Target, a DUF1844 domain-containing protein: MKDEKKPSETPETEKGEKPQGEKVREPVKVRELLLLTLANLEGKAWAYLGAITHVETGEMKKDLKEAKLAIDAYAALYELIKNEIGDEEKKHLELVLSNLRLNFVKEKE

Starting binder, an antibody Fv: VH: QVQLVQSGAEVKKPGSSVKVSCKASGYKDKVYAMSWVRQAPGQGLEWIGGINTYNDNTNYNAKFQGRVTITVDKSTTTAYMELSSLRSEDTAVYFCARGPPGPLGGSLDVWGQGTTVTVSS VL: DIQMTQSPSSLSASVGDRVTITCKASQSILLYLAWYQQKPGKAPKFLIYAANNLQSGVPDRFSGSGSGTDFTLTISSLQPEDFATYFCQQSLLNKFTFGQGTKLEIK

Predicted starting complex, target first:
Amino acid sequence: MKDEKKPSETPETEKGEKPQGEKVREPVKVRELLLLTLANLEGKAWAYLGAITHVETGEMKKDLKEAKLAIDAYAALYELIKNEIGDEEKKHLELVLSNLRLNFVKEKE
Amino acid sequence: QVQLVQSGAEVKKPGSSVKVSCKASGYKDKVYAMSWVRQAPGQGLEWIGGINTYNDNTNYNAKFQGRVTITVDKSTTTAYMELSSLRSEDTAVYFCARGPPGPLGGSLDVWGQGTTVTVSS
Amino acid sequence: DIQMTQSPSSLSASVGDRVTITCKASQSILLYLAWYQQKPGKAPKFLIYAANNLQSGVPDRFSGSGSGTDFTLTISSLQPEDFATYFCQQSLLNKFTFGQGTKLEIK
Repeated sequence: MKDEKKPSETPETEKGEKPQGEKVREPVKVRELLLLTLANLEGKAWAYLGAITHVETGEMKKDLKEAKLAIDAYAALYELIKNEIGDEEKKHLELVLSNLRLNFVKEKE
Repeated sequence: QVQLVQSGAEVKKPGSSVKVSCKASGYKDKVYAMSWVRQAPGQGLEWIGGINTYNDNTNYNAKFQGRVTITVDKSTTTAYMELSSLRSEDTAVYFCARGPPGPLGGSLDVWGQGTTVTVSS
Repeated sequence: DIQMTQSPSSLSASVGDRVTITCKASQSILLYLAWYQQKPGKAPKFLIYAANNLQSGVPDRFSGSGSGTDFTLTISSLQPEDFATYFCQQSLLNKFTFGQGTKLEIK
């Protein structure tokens, strides 16, 4: 937001402050933090399934134990938020989980 | 380093079909998403459809359903988009674009150079 | 289908200005939003994924914010090479929709 107090000529008290047009932002809600965590767990799950490279190294590394941990964590966190999101959001996250589980079974066999 | 190289420009008559290819080089991922996006002259970007190889599903924009087929030949790492029953309104630059699966794969991080398709009588 | 509406459709700004472009989704798309830059005659260039994550190699004067339905792209100090059209794109359920684009003209 770029609203500014404009027409004040006498800066009193604090050497004024005014940064920059910045205003107080609301804190991040836990729901949004959990959604970001779900996205990160999905990415790690795909990488440890051997489906994509790892973002931090750019290399392939399959590890089904790590994949399973990421998938199980995803499922647990999804259960915590599923009733706090809309139907299409829920459908998307459930599709992700289903696809991860299917591919885990494929890679294990 | 992944690069997407598309087939050359096409000039087509109304009612015909076009098949554009998109070859990935430097590709290491076993699972990927590939989308096709077009841009008519002076217009914005329009998603045509895509394919996700981790579940082999295709998704199409309803506007193109019934006229478009997207496929991938995994042995040559080449994607194809075929658009049939061409009309003059299908004149556009057609891009292929790739992204990884999942929420990170919802972004299209590598784009082909584009293929100009001109439909004229 | 999820409609993405960008504002403004075009704008003019001077080098050094702070520029803000908004993108609104017709329903929540969580954080599944990307931003692209396109110069005339070129393929789009990927800038930002997952609403606020800057792609490697993109200058840090670019930033993104938002979640749910309201998203913003900011260029903190406009440079001559930033003249381009900018697009947002959603990917919920792997069905993509682009905003109509915002043409940024320098001058």

Binder residues carry the prefix H: for the heavy chain or L: for the light, numbered sequentially along each, and target residues have no prefix. The site is largely helical. At the outset, the heavy chain meets Ala39, Trp46, Asn99 and the loop from Ala51 to Thr53, while the light chain covers Leu35, Glu88, Glu89, Lys91 and His92. All structures and binding changes here are computational predictions, not measurements. Each step alters the template, meaning the best design so far, and is compared with it.

## Step 1: H:Y54M

H:Tyr54, in CDR-H2, rests against Trp46 and Asn99. The H:Y54M variant is predicted to bind the target worse. It cannot be placed reliably, so its contacts are unknown, but a flexible methionine may be a poor replacement for a flat ring beside tryptophan.

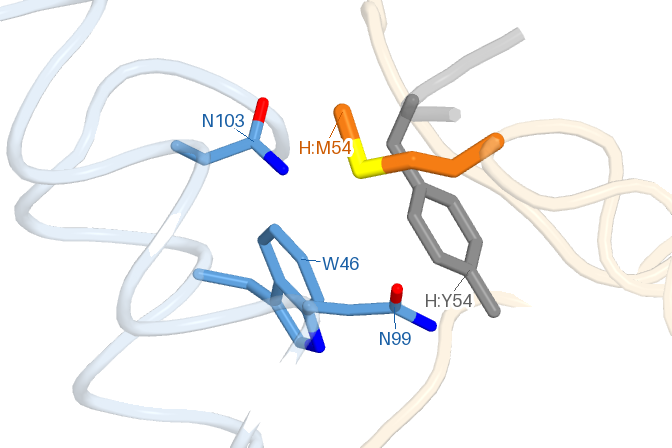
H:Y54M beside Trp46, Asn99 and Asn103, with the old side chain gray, the new one orange and target residues blue. Throughout, dashed lines are the polar contacts of just the one model drawn; some don't hold up in repeat predictions, and the text doesn't count them.

## Step 2: H:P103M

H:Pro103, in CDR-H3, touches Ala39. With H:P103M, the binder appears in the prediction to bind more tightly, and this variant becomes the template. The pose shifts: methionine reaches Leu38 and Leu93 as well as Ala39, its backbone hydrogen-bonds to Glu42, and H:Asp29 gains a hydrogen bond to Thr53. The benefit probably comes from longer hydrophobic reach and a backbone NH, which proline lacks.

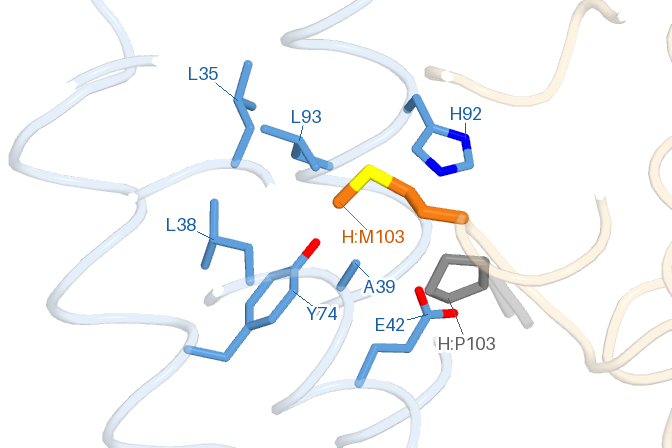
H:P103M among target residues including Leu38, Ala39, Glu42 and Leu93.

## Step 3: H:K28T

H:Lys28, in CDR-H1, lies against Thr53. Carrying H:K28T, the binder forms a modelled interaction weaker than that of the template. No dependable pose emerges, though the short, branched threonine plausibly cannot reach the target loop as lysine does.

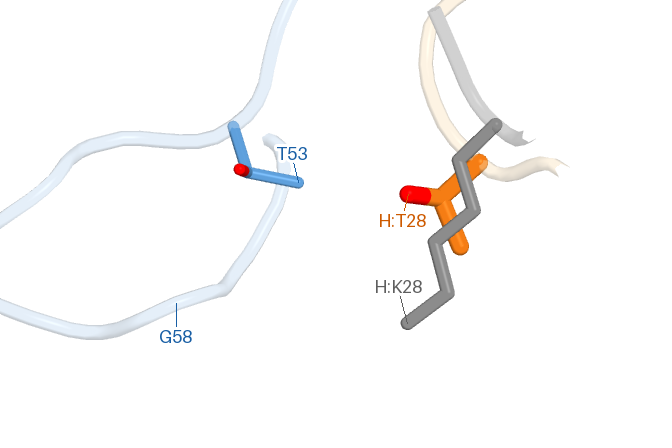
H:K28T with Thr53 and Gly58.

## Step 4: L:L31N

L:Leu31, in CDR-L1, makes a hydrophobic contact with Leu36. If L:L31N is applied, binding is expected to go down. The variant's placement is uncertain, but a polar amide is likely a poor partner for leucine, which offers it no side-chain hydrogen bond in exchange for lost water.

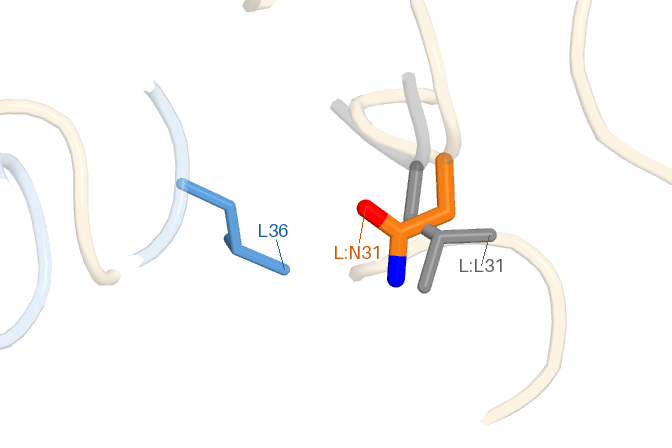
L:L31N near Leu36, overlaid on the template's pose.

## Step 5: H:Y54M, H:G102N and L:S28Y

In the template, H:Tyr54 contacts Trp46 and Asn99, H:Gly102 in CDR-H3 grazes Glu42, and L:Ser28 in CDR-L1 hydrogen-bonds to Glu32. The computed verdict on binding for H:Y54M, H:G102N and L:S28Y together is that it worsens greatly. There is no trustworthy structure to interpret. H:Y54M is unfavorable alone in step 1, and enlarging the glycine and serine may add crowding, but their shares cannot be separated.

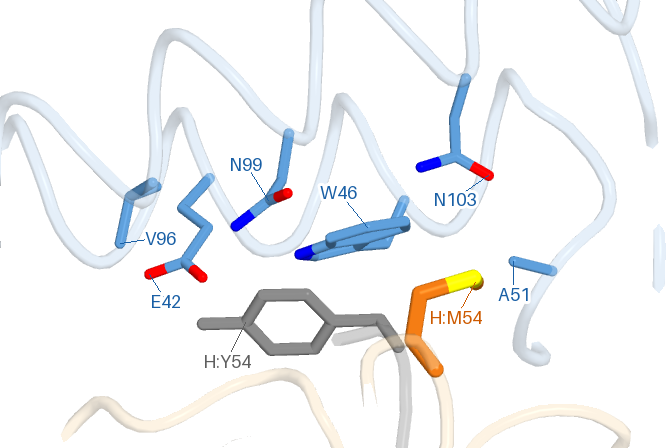
H:Y54M overlaid on the template's pose, with neighbors including Trp46, Val96 and Asn99.

## Step 6: H:D29F

H:Asp29, in CDR-H1, sits against Ile52 and hydrogen-bonds to both the backbone and side chain of Thr53. Predicted binding after H:D29F is much weaker. The complex is not modelled with confidence, but a phenyl ring cannot accept aspartate's hydrogen bonds, and its bulk may also interfere.

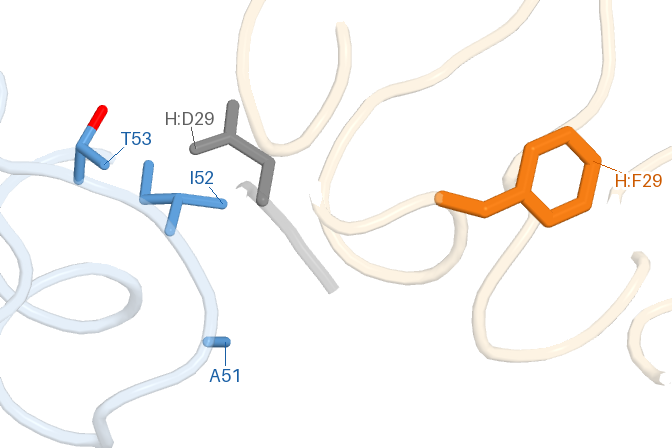
H:D29F with Ala51, Ile52 and Thr53, overlaid on the template's pose.

## Step 7: H:D29L

H:D29L replaces the same aspartate, the partner of Ile52 and Thr53, with a nonpolar residue closer to it in shape. This variant is predicted to bind far worse, again without a reliable pose. Taken together, the two replacements suggest that lost polar bonding matters more than added bulk.

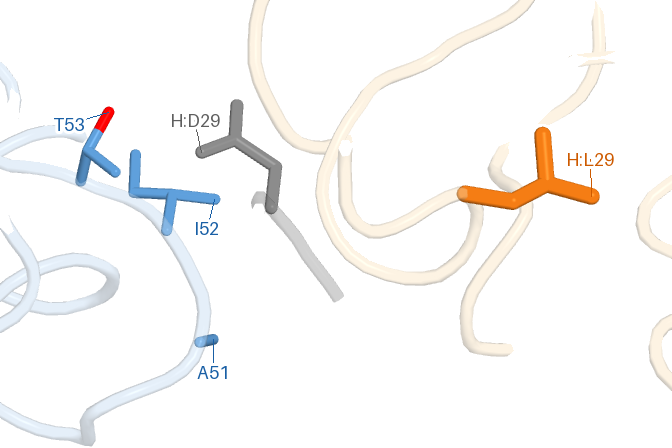
H:D29L with Ala51, Ile52 and Thr53, overlaid on the template's pose.

## Step 8: H:K30V, H:Y54Q and L:Y32K

H:Lys30, in CDR-H1, touches Ala51 and pairs with it backbone to backbone. H:Tyr54 meets Trp46 and Asn99, and L:Tyr32, in CDR-L1, covers Leu36 and Ala39. With H:K30V, H:Y54Q and L:Y32K, the modelled binder appears to hold the target less tightly. Its new contacts are unresolved. Exchanging aromatic rings for polar chains may cost packing, although no single substitution can be blamed.

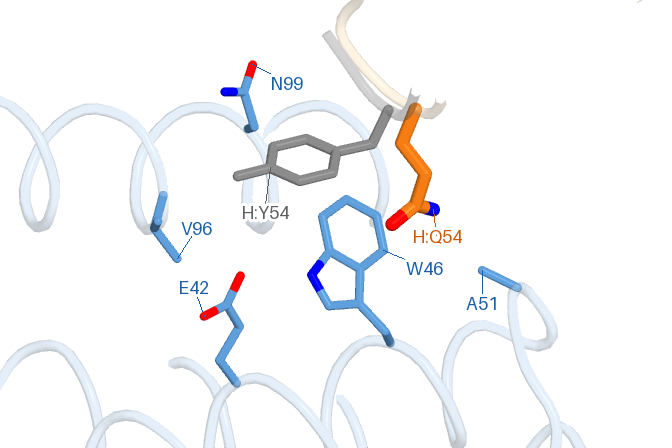
H:Y54Q overlaid on the template's pose, with neighbors including Trp46, Ala51 and Asn99.

## Step 9: H:V31Y, L:I29V and L:N53S

H:Val31, in CDR-H1, contacts Trp46 and Ala51 and shares a backbone hydrogen bond with the latter. Neither L:Ile29 in CDR-L1 nor L:Asn53 in CDR-L2 touches the target consistently. Carrying H:V31Y, L:I29V and L:N53S, the binder forms a predicted interaction far stronger than that of the template, and all three substitutions are carried forward.

H:Tyr31 keeps the Ala51 contacts but not the one with Trp46, L:Val29 remains off the interface, and L:Ser53 only brushes Leu36. The larger changes accompany a shift in pose. H:Lys30 gains a salt bridge to Glu107, and H:Met103 exchanges Leu38, Ala39 and Leu93 for Leu95 and Val96. This reseating may explain the gain, but which substitution causes it is unknown.

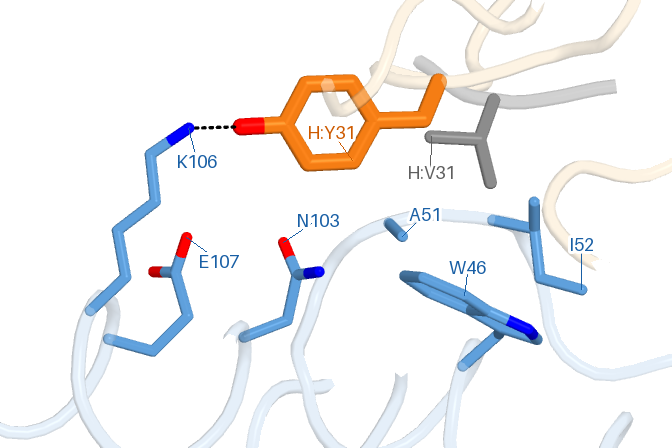
H:V31Y among target residues including Trp46, Ala51 and Glu107.

## Step 10: H:P101S

H:Pro101, in CDR-H3, nestles against Trp46 and Ile52. If H:P101S is applied, computed binding goes down. Serine makes only glancing contact with Thr53, and H:Met103 loses its hydrogen bond to Glu42 and its packing with His92 and Leu95. The proline ring probably both supplies a nonpolar surface and holds the loop in shape for its neighbors.

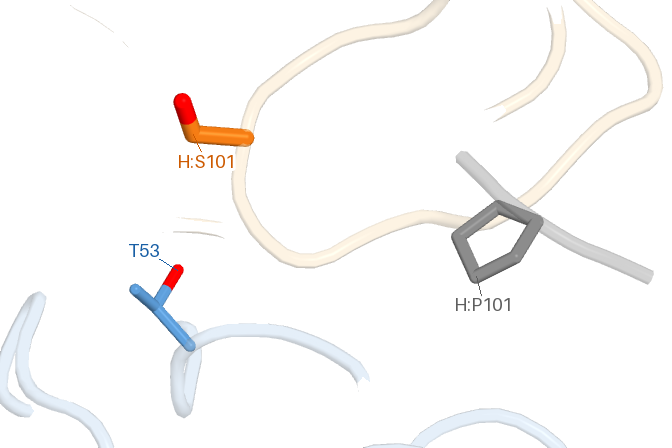
H:P101S near Thr53, with the template overlaid on the variant's pose.

## Step 11: H:Y31V, H:A33L and H:M103P

H:Y31V and H:M103P restore starting residues, while H:A33L enlarges a CDR-H1 residue with no stable target contact. Beforehand, H:Tyr31 engages Ala51, and H:Met103 bonds to Glu42 and lies against His92, Leu95 and Val96. The predicted verdict is sharply worsened binding.

H:Val31 retains the Ala51 contacts and H:Leu33 finds no partner, whereas H:Pro103 trades the methionine's interactions for Ala39 and Gly43. H:Lys28 picks up Met60, but the H:Lys30 salt bridge and the contact of H:Leu104 with Glu42 disappear. A cost from proline would agree with step 2, though the other substitutions may contribute.

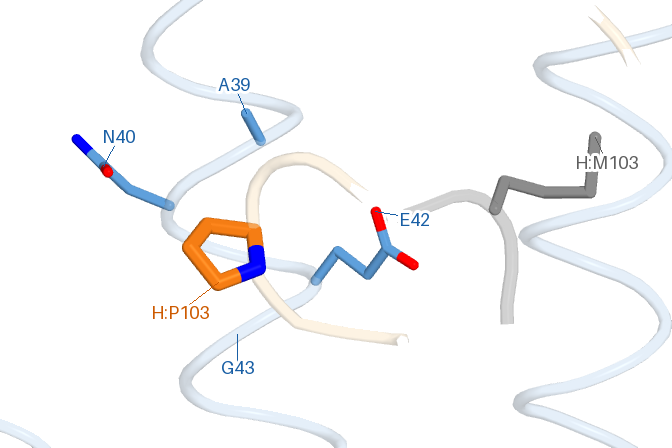
H:M103P with Ala39, Asn40, Glu42 and Gly43, the template overlaid on the variant's pose.

## Step 12: H:Y54F

H:Tyr54 now hydrogen-bonds to Asn99 besides packing against it and Trp46. Modelled binding after H:Y54F is stronger, and the variant becomes the template. Phenylalanine preserves the packing, gives up the bond to Asn99, and gains one from its backbone to Lys106. Set beside the methionine and glutamine variants, this suggests that the ring is the useful feature. Removing the hydroxyl may let it settle more comfortably.

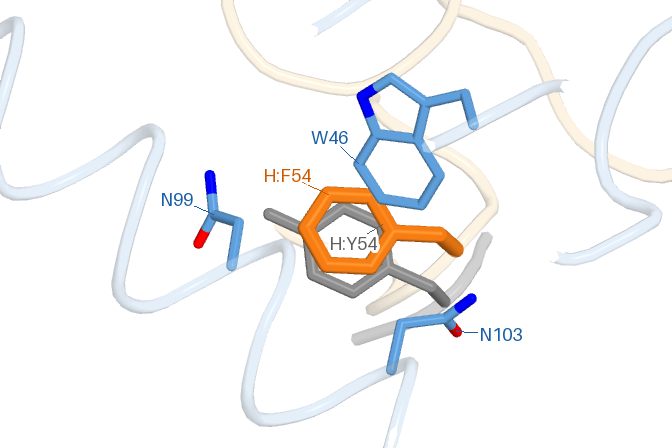
H:Y54F with Trp46, Asn99 and Asn103.

## Step 13: L:Y32A, L:L54Q and L:L92F

L:Tyr32 now leans on the target's His92 and Leu93, L:Leu92 in CDR-L3 meets Glu88 and His92, and L:Leu54 in CDR-L2 has no persistent contact. The variant combining L:Y32A, L:L54Q and L:L92F is predicted to bind worse. L:Ala32 scarcely reaches His92, and L:Gln54 stays unengaged. L:Phe92 adds Glu89 to the leucine's partners, and L:Leu30 gains His92. These additions may fail to repay the loss of the tyrosine ring, although its effect is not isolated.

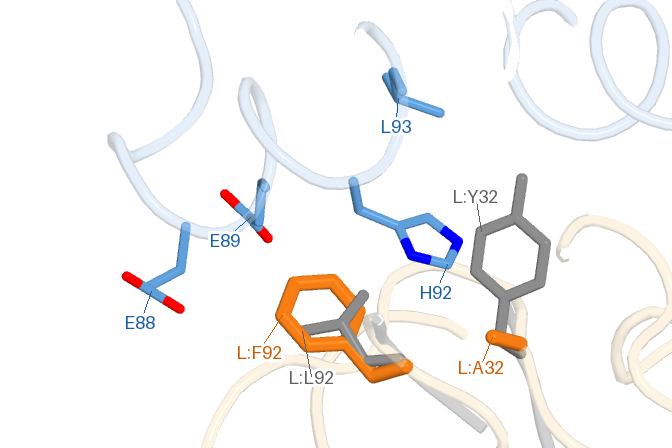
L:L92F and L:Y32A with the target's Glu88, Glu89, His92 and Leu93.

## Step 14: L:Q55Y

L:Gln55, in CDR-L2, makes no lasting contact with the target. With L:Q55Y, the binder is expected to bind about as tightly, and the template is unchanged. Tyrosine finds no stable partner either, presumably because this position lies outside the interface.

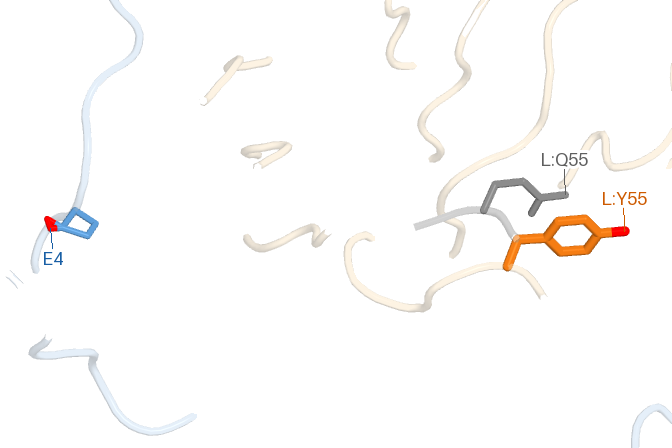
L:Q55Y with the target's Glu4.

## Step 15: L:L93S

L:Leu93, in CDR-L3, lies across Glu88, Lys91 and His92, and its backbone hydrogen-bonds to His92. Carrying L:L93S, the binder forms a computed interaction far weaker than that of the template. Serine keeps none of these contacts, and both L:Gln27 and L:Leu92 release Glu88. New hydrogen bonds to His92 from L:Tyr32 and the L:Leu92 backbone, and packing of L:Leu92 against Glu89, evidently do not compensate. Leucine at L:93 probably anchors the loop against the histidine ring and the aliphatic stems of the charged residues.

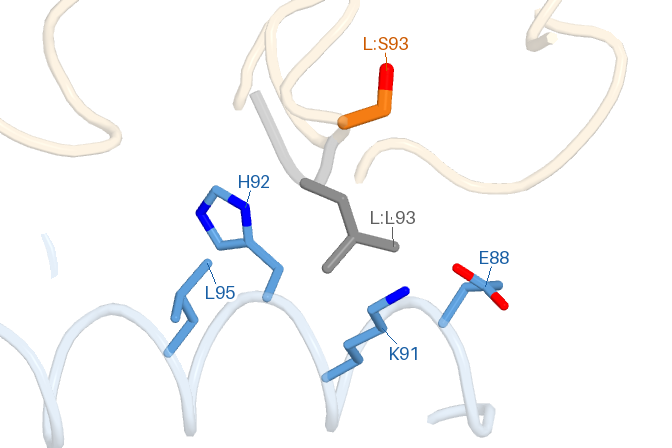
L:L93S with Glu88, Lys91, His92 and Leu95.

## The resulting design and its interface

The best design carries H:V31Y, H:Y54F, H:P103M, L:I29V and L:N53S. It is predicted to bind far better than the starting Fv, with a confidently modelled interface.

Its sequence: VH: QVQLVQSGAEVKKPGSSVKVSCKASGYKDKYYAMSWVRQAPGQGLEWIGGINTFNDNTNYNAKFQGRVTITVDKSTTTAYMELSSLRSEDTAVYFCARGPPGMLGGSLDVWGQGTTVTVSS VL: DIQMTQSPSSLSASVGDRVTITCKASQSVLLYLAWYQQKPGKAPKFLIYAANSLQSGVPDRFSGSGSGTDFTLTISSLQPEDFATYFCQQSLLNKFTFGQGTKLEIK

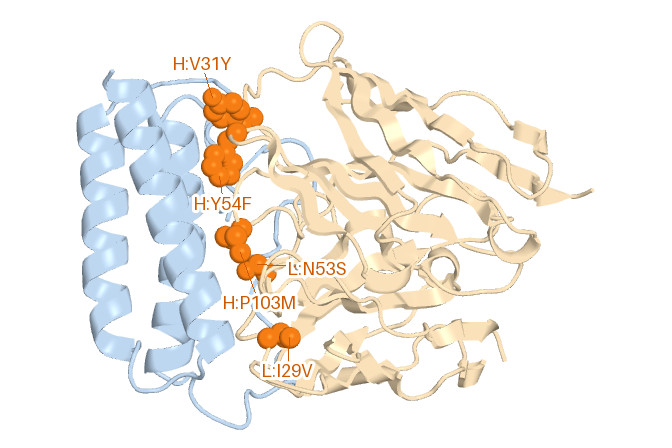
The final complex, with the target pale blue, the binder pale orange and side chains that differ from the start as orange spheres.

Along the target loop from Ala51 to Thr53, the predictions favor polar recognition: a hydrogen-bonding aspartate at H:29 and backbone pairing from H:30 and H:31. Lysines at H:28 and H:30 extend this patch with salt bridges to Glu59 and Glu107. H:Tyr31, L:Val29 and L:Ser53 are supported only as a group.

On the helices, they favor mainly nonpolar side chains. Trp46 is best served by an aromatic ring at H:54, preferably phenylalanine, and by proline at H:101. Methionine suits H:103, where it reaches His92, Leu95 and Val96 and leaves its backbone free to bond to Glu42. The light chain contributes leucines at L:31 and L:93 and, on less direct evidence, tyrosine at L:32.

The changes to avoid, by these predictions, are hydrophobic replacements for H:Asp29, small polar residues at H:28, H:101, L:31 or L:93, loss of the ring at H:54, and proline at H:103.